# Changing a minibinder, one mutant at a time, against a methylsulfurylase

The surface our binder covers is made mostly of loops, bordered by a few strand residues and a little helix. It belongs to 1-methylthio-D-xylulose 5-phosphate methylsulfurylase from Actinomycetota, and it offers a mix of charged, aromatic and aliphatic side chains.

Target sequence: MSTSKYHVTQDEPHRWRNVEELVYKDEDGDATFKDVTRRVLFGEEHQEGMEVRYFEVDAGGHTTLEKHEHTHLVIPIKGKGSCLVGDEVLPLAIHDLVYVPSWAWHQFRAAESEVLGFLCMVKVKRDRPTLPTSEELTQMQSNPEVAAFIRY

The binder has 71 residues and three helices, and at the outset it cannot be placed on the target with any confidence.

Starting binder: QTARERIAAAIRRQTRHLRAALGDDVADAFEAEAEDRLDEALGGRSDFGSDKEAFDIMIKVKQLFYWTLFN

Structure prediction before any mutation:
């Protein structure tokens, strides 16, 4: 069986040949995310300055609530979920395009009964995320829709 | 157990996971930075003065762990 160095194929849907999964099960409350795995699909060696990752969030899970200077381009490709960008809670459909601008609060959540998988494009050289302080959480929670959505 | 002790324990668990998943160099760098942030936040005190203060530093430690693990 031959493979091309220009073409990474899937073994199973949303499982790419020779792409490692990074997973963390948080039993002690040491993480700000829940039930998230990551696969790096395109890294620095494939194109200068940009990285493409696949994140999969198990049903009822969520990514970290965060903001930062670098932006995200996000494309849901599996399952069902919603996201916060800024102060807007948005339902996600497969092949929607989500732009997360600099310094917008954001968080992605899988549906309670269904996984969410999405592609995420970022700069390789990027700033570290900022998590909300107690005061910032209080401010976010003054908006009822945001308060009901966020997990931290 | 004090807030300082709880945060230190979290750093040890996070460091252990990073060492297993990503190797010694990554784990050592994380531990050094996380401990530096904890020490800076304490400012020479033996513990934090409030639950809010402890929450804020624990969030920063979790942020560093998340960054290190998934970046």

Every structure and binding verdict here comes from computation, with no experiment behind it. A script picks the changes, which are always in the binder. Each mutant is built on and compared with the best design so far, called the reference.

## 1. What does H17N do in the first helix?

H17N leaves predicted affinity about where it was. The asparagine lies against the target's Y24 and hydrogen bonds to it, as suits a small amide beside a tyrosine. The starting design offers no reliable histidine contacts for comparison, and the new bond brings no clear benefit, so H17 stays.

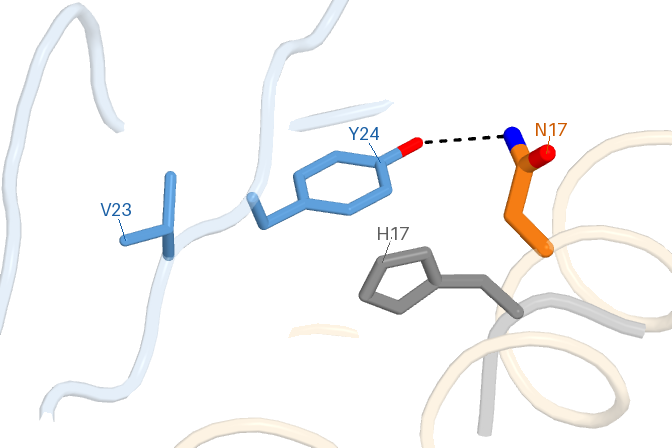
H17N beside target V23 and Y24, with the old side chain in gray, the new one in orange and target residues in blue. Dashes in these pictures mark polar contacts in a single prediction; a bond that most other predictions lack is treated as absent in the text.

## 2. How does L64M compare?

With L64M, predicted binding is essentially unchanged. The methionine, in helix 3, makes no consistent contact with the target. Trading one medium-sized hydrophobic side chain for another probably alters little here, and the reference keeps its leucine.

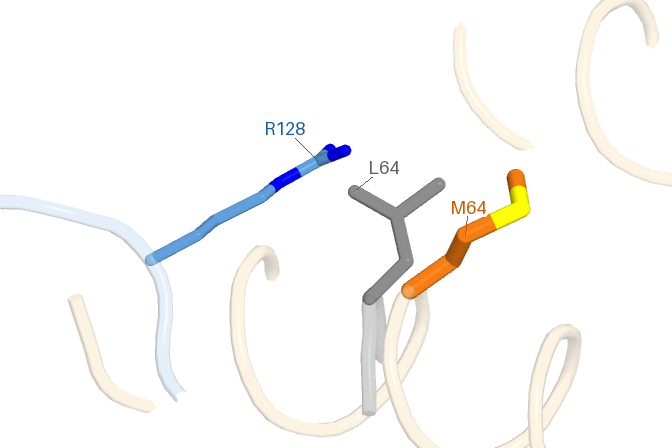
L64M, shown with target R128.

## 3. What happens with K62G?

K62G is predicted to bind worse. Neither it nor the reference has a dependable pose, so contacts cannot tell us why. Glycine removes a positive charge and tends to loosen a helix, and either could matter in the middle of helix 3.

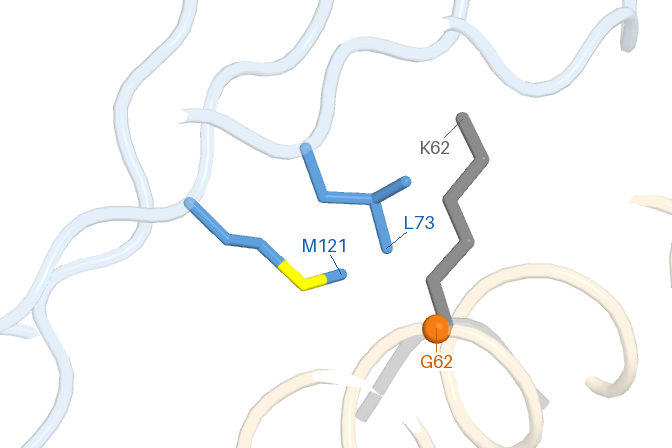
K62G with target L73 and M121, the old binder laid onto the new pose.

## 4. What does K52P do to helix 3?

K52P brings a predicted gain and becomes the reference. The binder now has a pose we can read, although the proline itself only grazes the target's S134. So light a touch hardly explains the result. Proline is often comfortable at the beginning of a helix, and it may steady this end of helix 3.

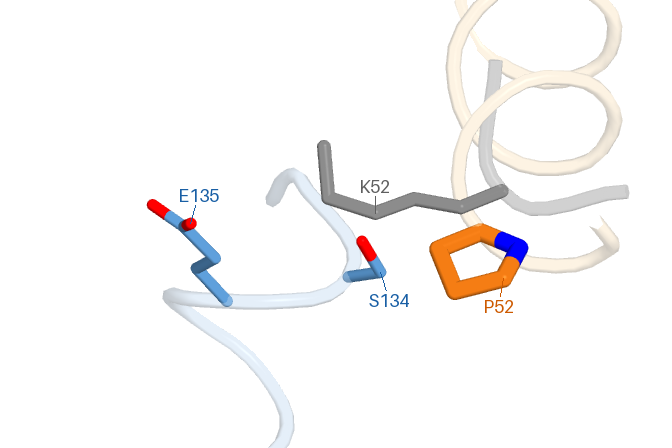
K52P near target S134 and E135.

## 5. How does F65L/W67D fare?

F65L/W67D is expected to be a weaker binder. In the reference, F65 rests on the target's Y24, while W67 lies along target D127, R128 and P129. The mutant has no reliable pose.

Both changes remove a broad aromatic surface from helix 3, and the aspartate could also bring negative charge close to D127. We cannot divide the blame between them, and neither is kept.

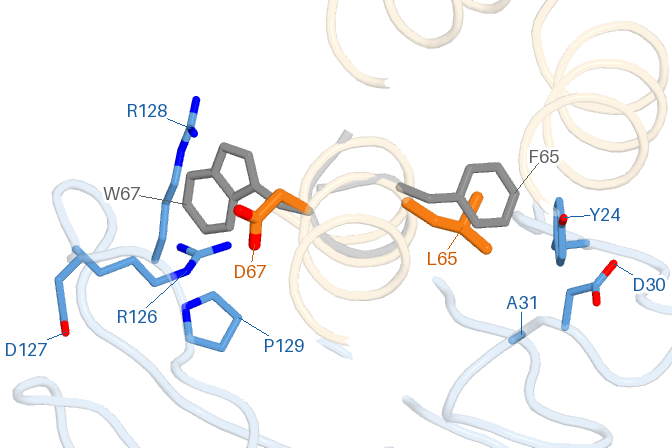
F65L/W67D with target Y24, D30, A31 and R126 through P129.

## 6. What about L64E?

Predicted affinity is far lower for L64E, and the pose becomes uncertain. L64 only brushes the target's R128, so lost contact is a poor explanation, and any attraction between glutamate and that arginine fails to compensate. Since methionine was tolerated in the starting design, this position may need a hydrophobic side chain to support the binder's own structure.

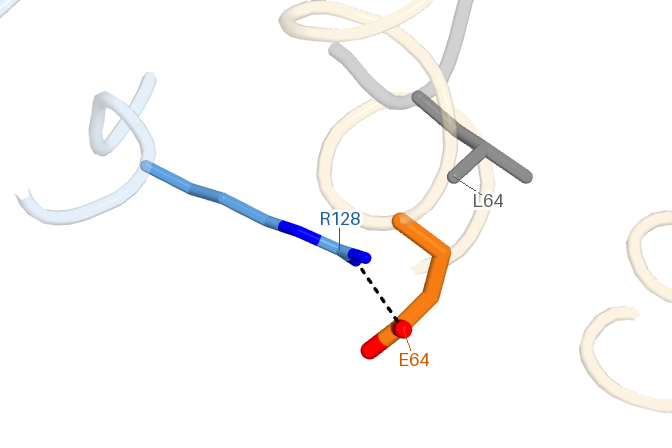
L64E next to target R128.

## 7. What comes of F55L/K62Q?

F55L/K62Q produces a large predicted loss. The binder's F55 normally nestles against target S134, L137 and Y152. Its K62 lies across target D30 and T32 and donates a hydrogen bond to the backbone of G29.

The mutant can no longer be placed with confidence. Leucine offers less surface than phenylalanine, and glutamine lacks lysine's reach and charge beside an acidic loop. Either change, or both, could be responsible.

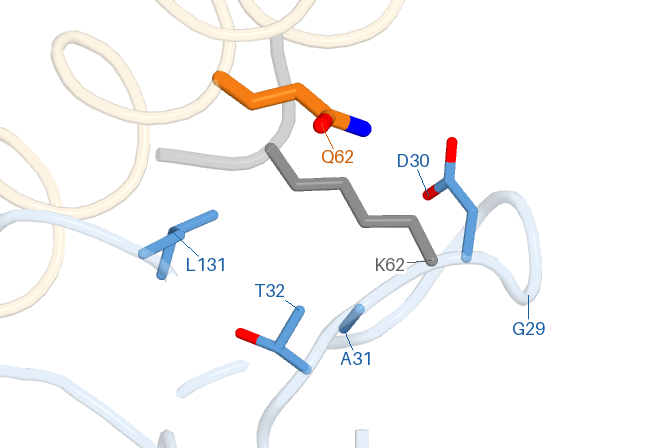
The K62Q change of F55L/K62Q, with target G29 through T32 and L131.

## 8. Where does D56H/F70V leave us?

This mutant, D56H/F70V, is predicted to bind worse and has no trustworthy pose. In the reference, D56 sits against the target's T133 and hydrogen bonds to both the side chain and backbone of S134, a natural job for a small carboxylate. F70 covers target L22 and F33, while its backbone bonds to R38.

Histidine may not reproduce the aspartate's geometry, and valine is short and less suited to a helix. The two effects cannot be separated, and the reference stands.

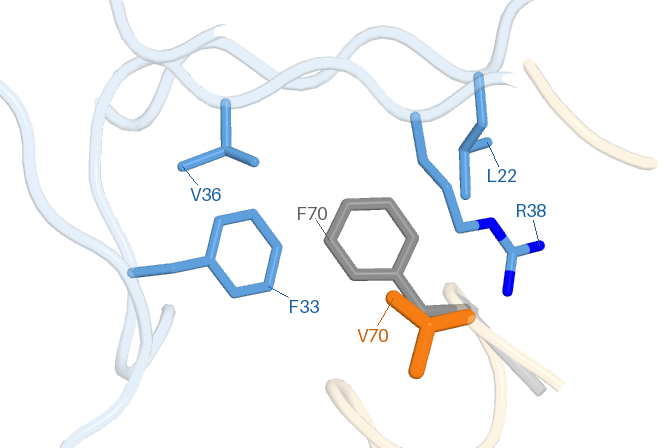
The F70V change of D56H/F70V, with target L22, F33, V36 and R38.

## 9. What follows from T15V/F70M?

Predicted affinity is higher with T15V/F70M, so both changes carry forward. Position 15, in helix 1, has no lasting target contact as either threonine or valine. M70 preserves the phenylalanine's contacts with target L22 and F33, along with the backbone bond to R38. Elsewhere, the binder's F65 picks up target D30.

Flexible methionine may settle more easily into this hydrophobic patch, or valine may improve packing within the binder. No mutant isolates either, so the credit goes to the pair.

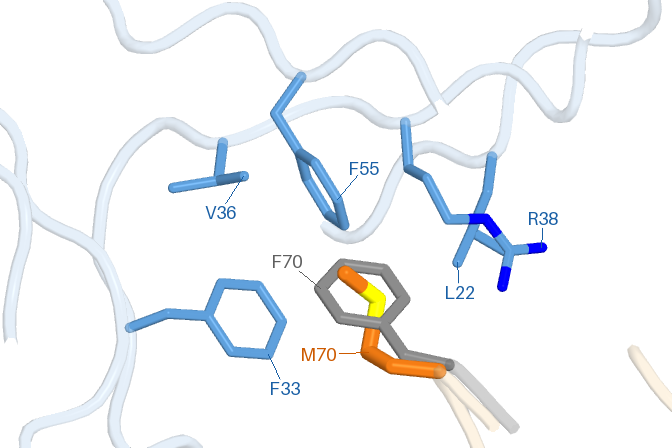
The F70M change of T15V/F70M, with target L22, F33, V36, R38 and F55.

## 10. What difference does I59M make?

I59M is predicted to bind far better, and it is the new reference. Isoleucine at this helix 3 position touches only the target's L131. Methionine keeps that contact and extends to T32 and P132.

The longer, unbranched side chain thus spans two loops that are far apart in the target's sequence. Filling the space between them is a likely source of the gain.

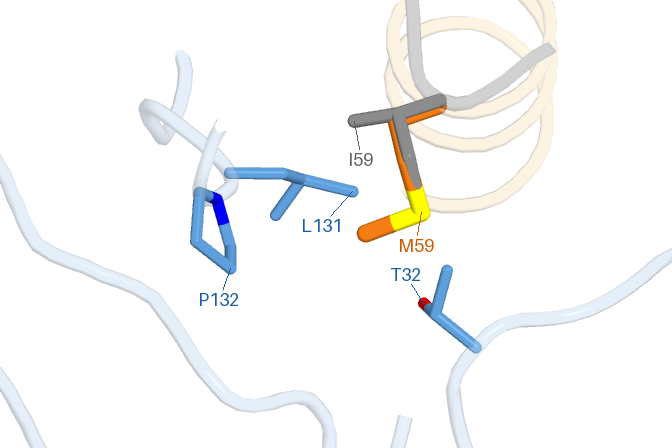
I59M among target T32, L131 and P132.

## 11. How does the binder take E31R/M58R?

A large predicted loss follows E31R/M58R, and the pose is no longer dependable. Neither E31 in helix 2 nor M58 in helix 3 has a persistent target contact, so the old interface does not explain it. The pair makes the binder more positive and removes a hydrophobic side chain, which might disturb how its helices fit together.

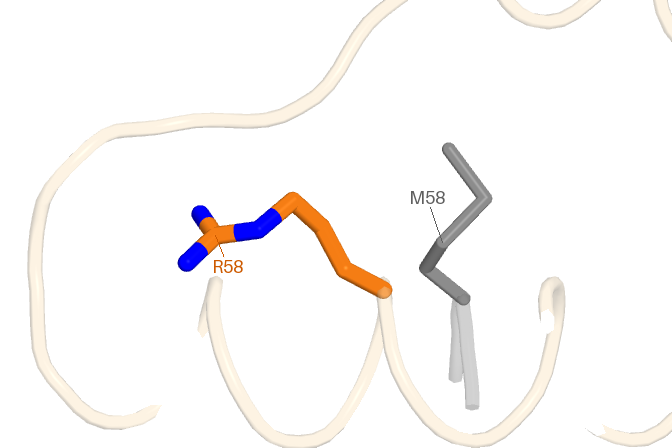
The M58R change of E31R/M58R, with no target residue close enough to draw.

## 12. What is the effect of A10R?

A10R is expected to be a much weaker binder. Alanine, in helix 1, just skims the target's D30, whereas arginine forms a salt bridge with it and bonds to its backbone. The binder's F55 and M70 gain contacts too.

However, the binder's R13 loses its salt bridge to target D28, H17 leaves Y24, and M59 leaves T32. The larger side chain seems to win its own interactions by displacing its neighbors, so alanine stays.

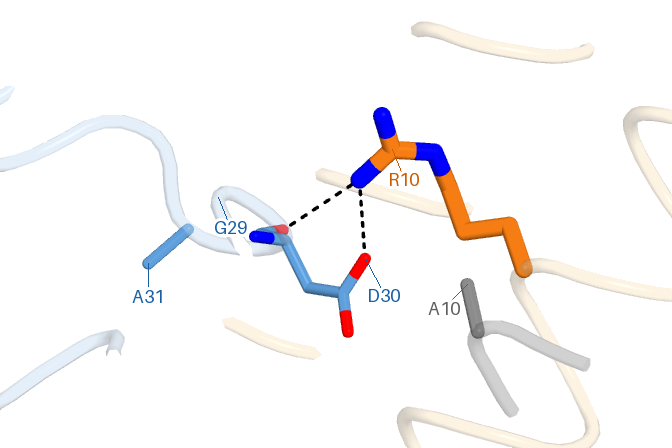
A10R with target G29, D30 and A31.

## 13. And A10H/W67E?

For A10H/W67E, predicted affinity is much lower. H10 presses against the target's D30. E67 forms a salt bridge with target R128 and still touches P129, but gives up tryptophan's contact with D127.

The binder's L69 gains target F33, while R13 comes away from D28 and Q14 stops resting on D30. Crowding at position 10 and the missing aromatic ring are both plausible causes, and the new salt bridge does not rescue the pair.

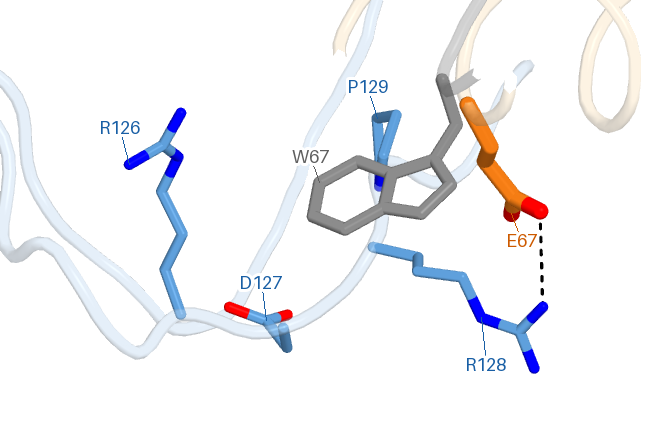
The W67E change of A10H/W67E, with target R126 through P129.

## 14. What does R13M change?

R13M is predicted to bind far worse. From helix 1, arginine lies against the target's D28 and D30 and forms salt bridges with them. Methionine still touches D28 but has no charge to offer.

Packing between the binder's Q14 and target D30 also goes, as does that of H17 on Y24 and the salt bridge from binder E33 to target R128. Contacts gained by the binder's F55 and L69 do not make up for this, suggesting that R13 helps position the whole binder.

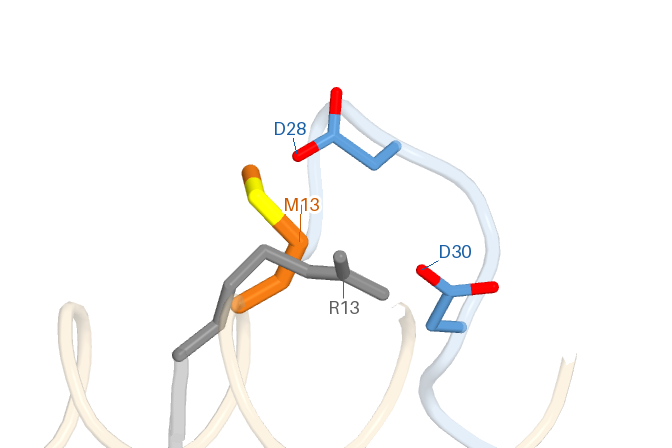
R13M facing target D28 and D30.

## 15. How does R13I/Q14E turn out?

The predicted loss from R13I/Q14E is large. I13 scarcely reaches the target's D28, and the salt bridges are gone. Q14 had leaned on target D30 and bonded to its backbone, but E14 holds no regular contact. Nearby, the binder's K62 shifts its backbone bond from target G29 to D30, and M59 leaves T32.

Removing a positive charge and adding a negative one is a poor match for an acidic loop. Losing R13 was already costly alone, so Q14E's share is unknown.

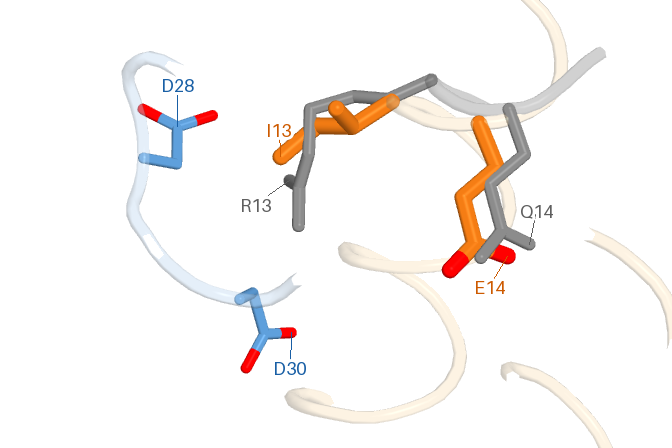
R13I/Q14E with target D28 and D30.

## 16. What does Y66P do?

Y66P lowers predicted affinity. The binder's Y66 reaches target F33, T64, E66 and P129, and hydrogen bonds to E66. Proline keeps none of these contacts and, this deep into helix 3, probably strains the backbone as well.

The pose shifts, with the binder's R16 taking over from R13 in the salt bridge to target D28. We keep the tyrosine.

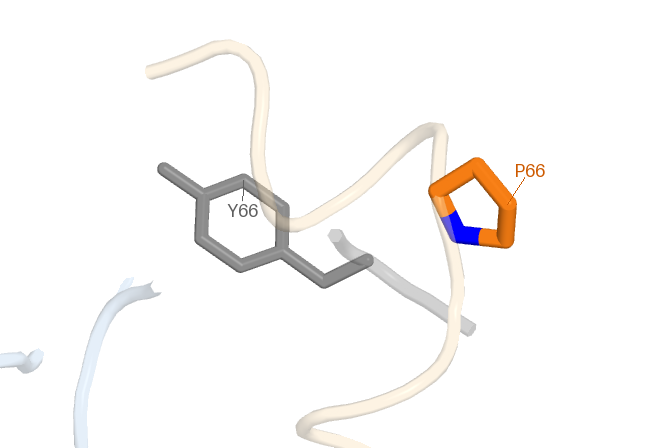
Y66P with the old binder laid onto the new pose and no target residue close enough to draw.

## 17. How about K62H?

K62H is expected to be a far weaker binder, with no convincing pose. Lysine had bonded to the backbone of target G29 and stretched across D30 and T32. Histidine is shorter and mostly neutral. Glycine and glutamine (the latter alongside F55L) also came with predicted losses, which suggests that this spot suits a long, positive side chain.

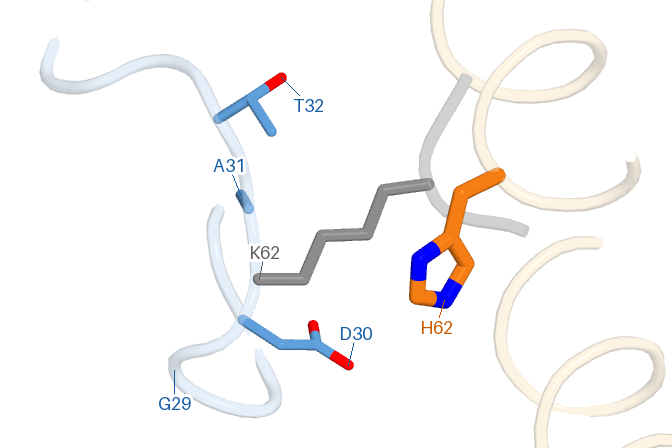
K62H with target G29 through T32.

## 18. What happens with A10D?

Predicted affinity falls sharply with A10D. Where alanine made only glancing contact, aspartate puts a negative charge beside the target's D30. The binder's R13 loses target D28 and H17 loses Y24, although F55 and M70 each gain contact.

Repulsion probably contributes, but arginine also fared badly here, as did histidine alongside W67E. All three mutants break the R13 salt bridge to D28, so limited room is the likelier common cause.

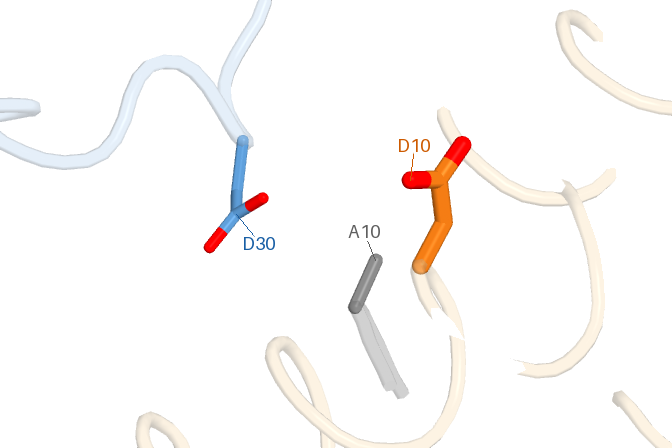
A10D next to target D30.

## What does this target want from a binder?

The best design is mutant 10, carrying T15V/K52P/I59M/F70M. It has a confidently modelled interface and is predicted to bind far better than the start.

Final binder: QTARERIAAAIRRQVRHLRAALGDDVADAFEAEAEDRLDEALGGRSDFGSDPEAFDIMMKVKQLFYWTLMN

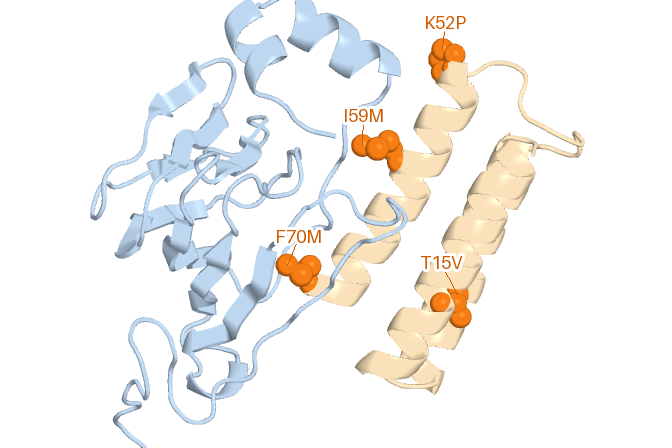
The final complex, with the target in pale blue, the binder in pale orange and side chains that differ from the start as orange spheres.

At the target's acidic D28 to D30 loop, the predictions favor long, positive side chains, namely the binder's R13 and K62. Q14 adds a backbone bond there, and position 10 does best as a small alanine.

Helix 3 carries most of the remaining interface. The predictions favor methionine at 59 to span target T32, L131 and P132, tyrosine at 66 to reach target F33 and E66, and proline at 52 near the start of the helix. They also lean toward aromatics at binder positions 55, 65 and 67, aspartate at 56 for target S134, and a long hydrophobic side chain at 70 for target L22 and F33, though those positions were changed only in pairs.

They argue against enlarging position 10, neutralizing 13 or 62, putting proline at 66, and adding charge at 64 or at 31 and 58 together. Even a new salt bridge to this target can come with a predicted loss when existing contacts give way around it.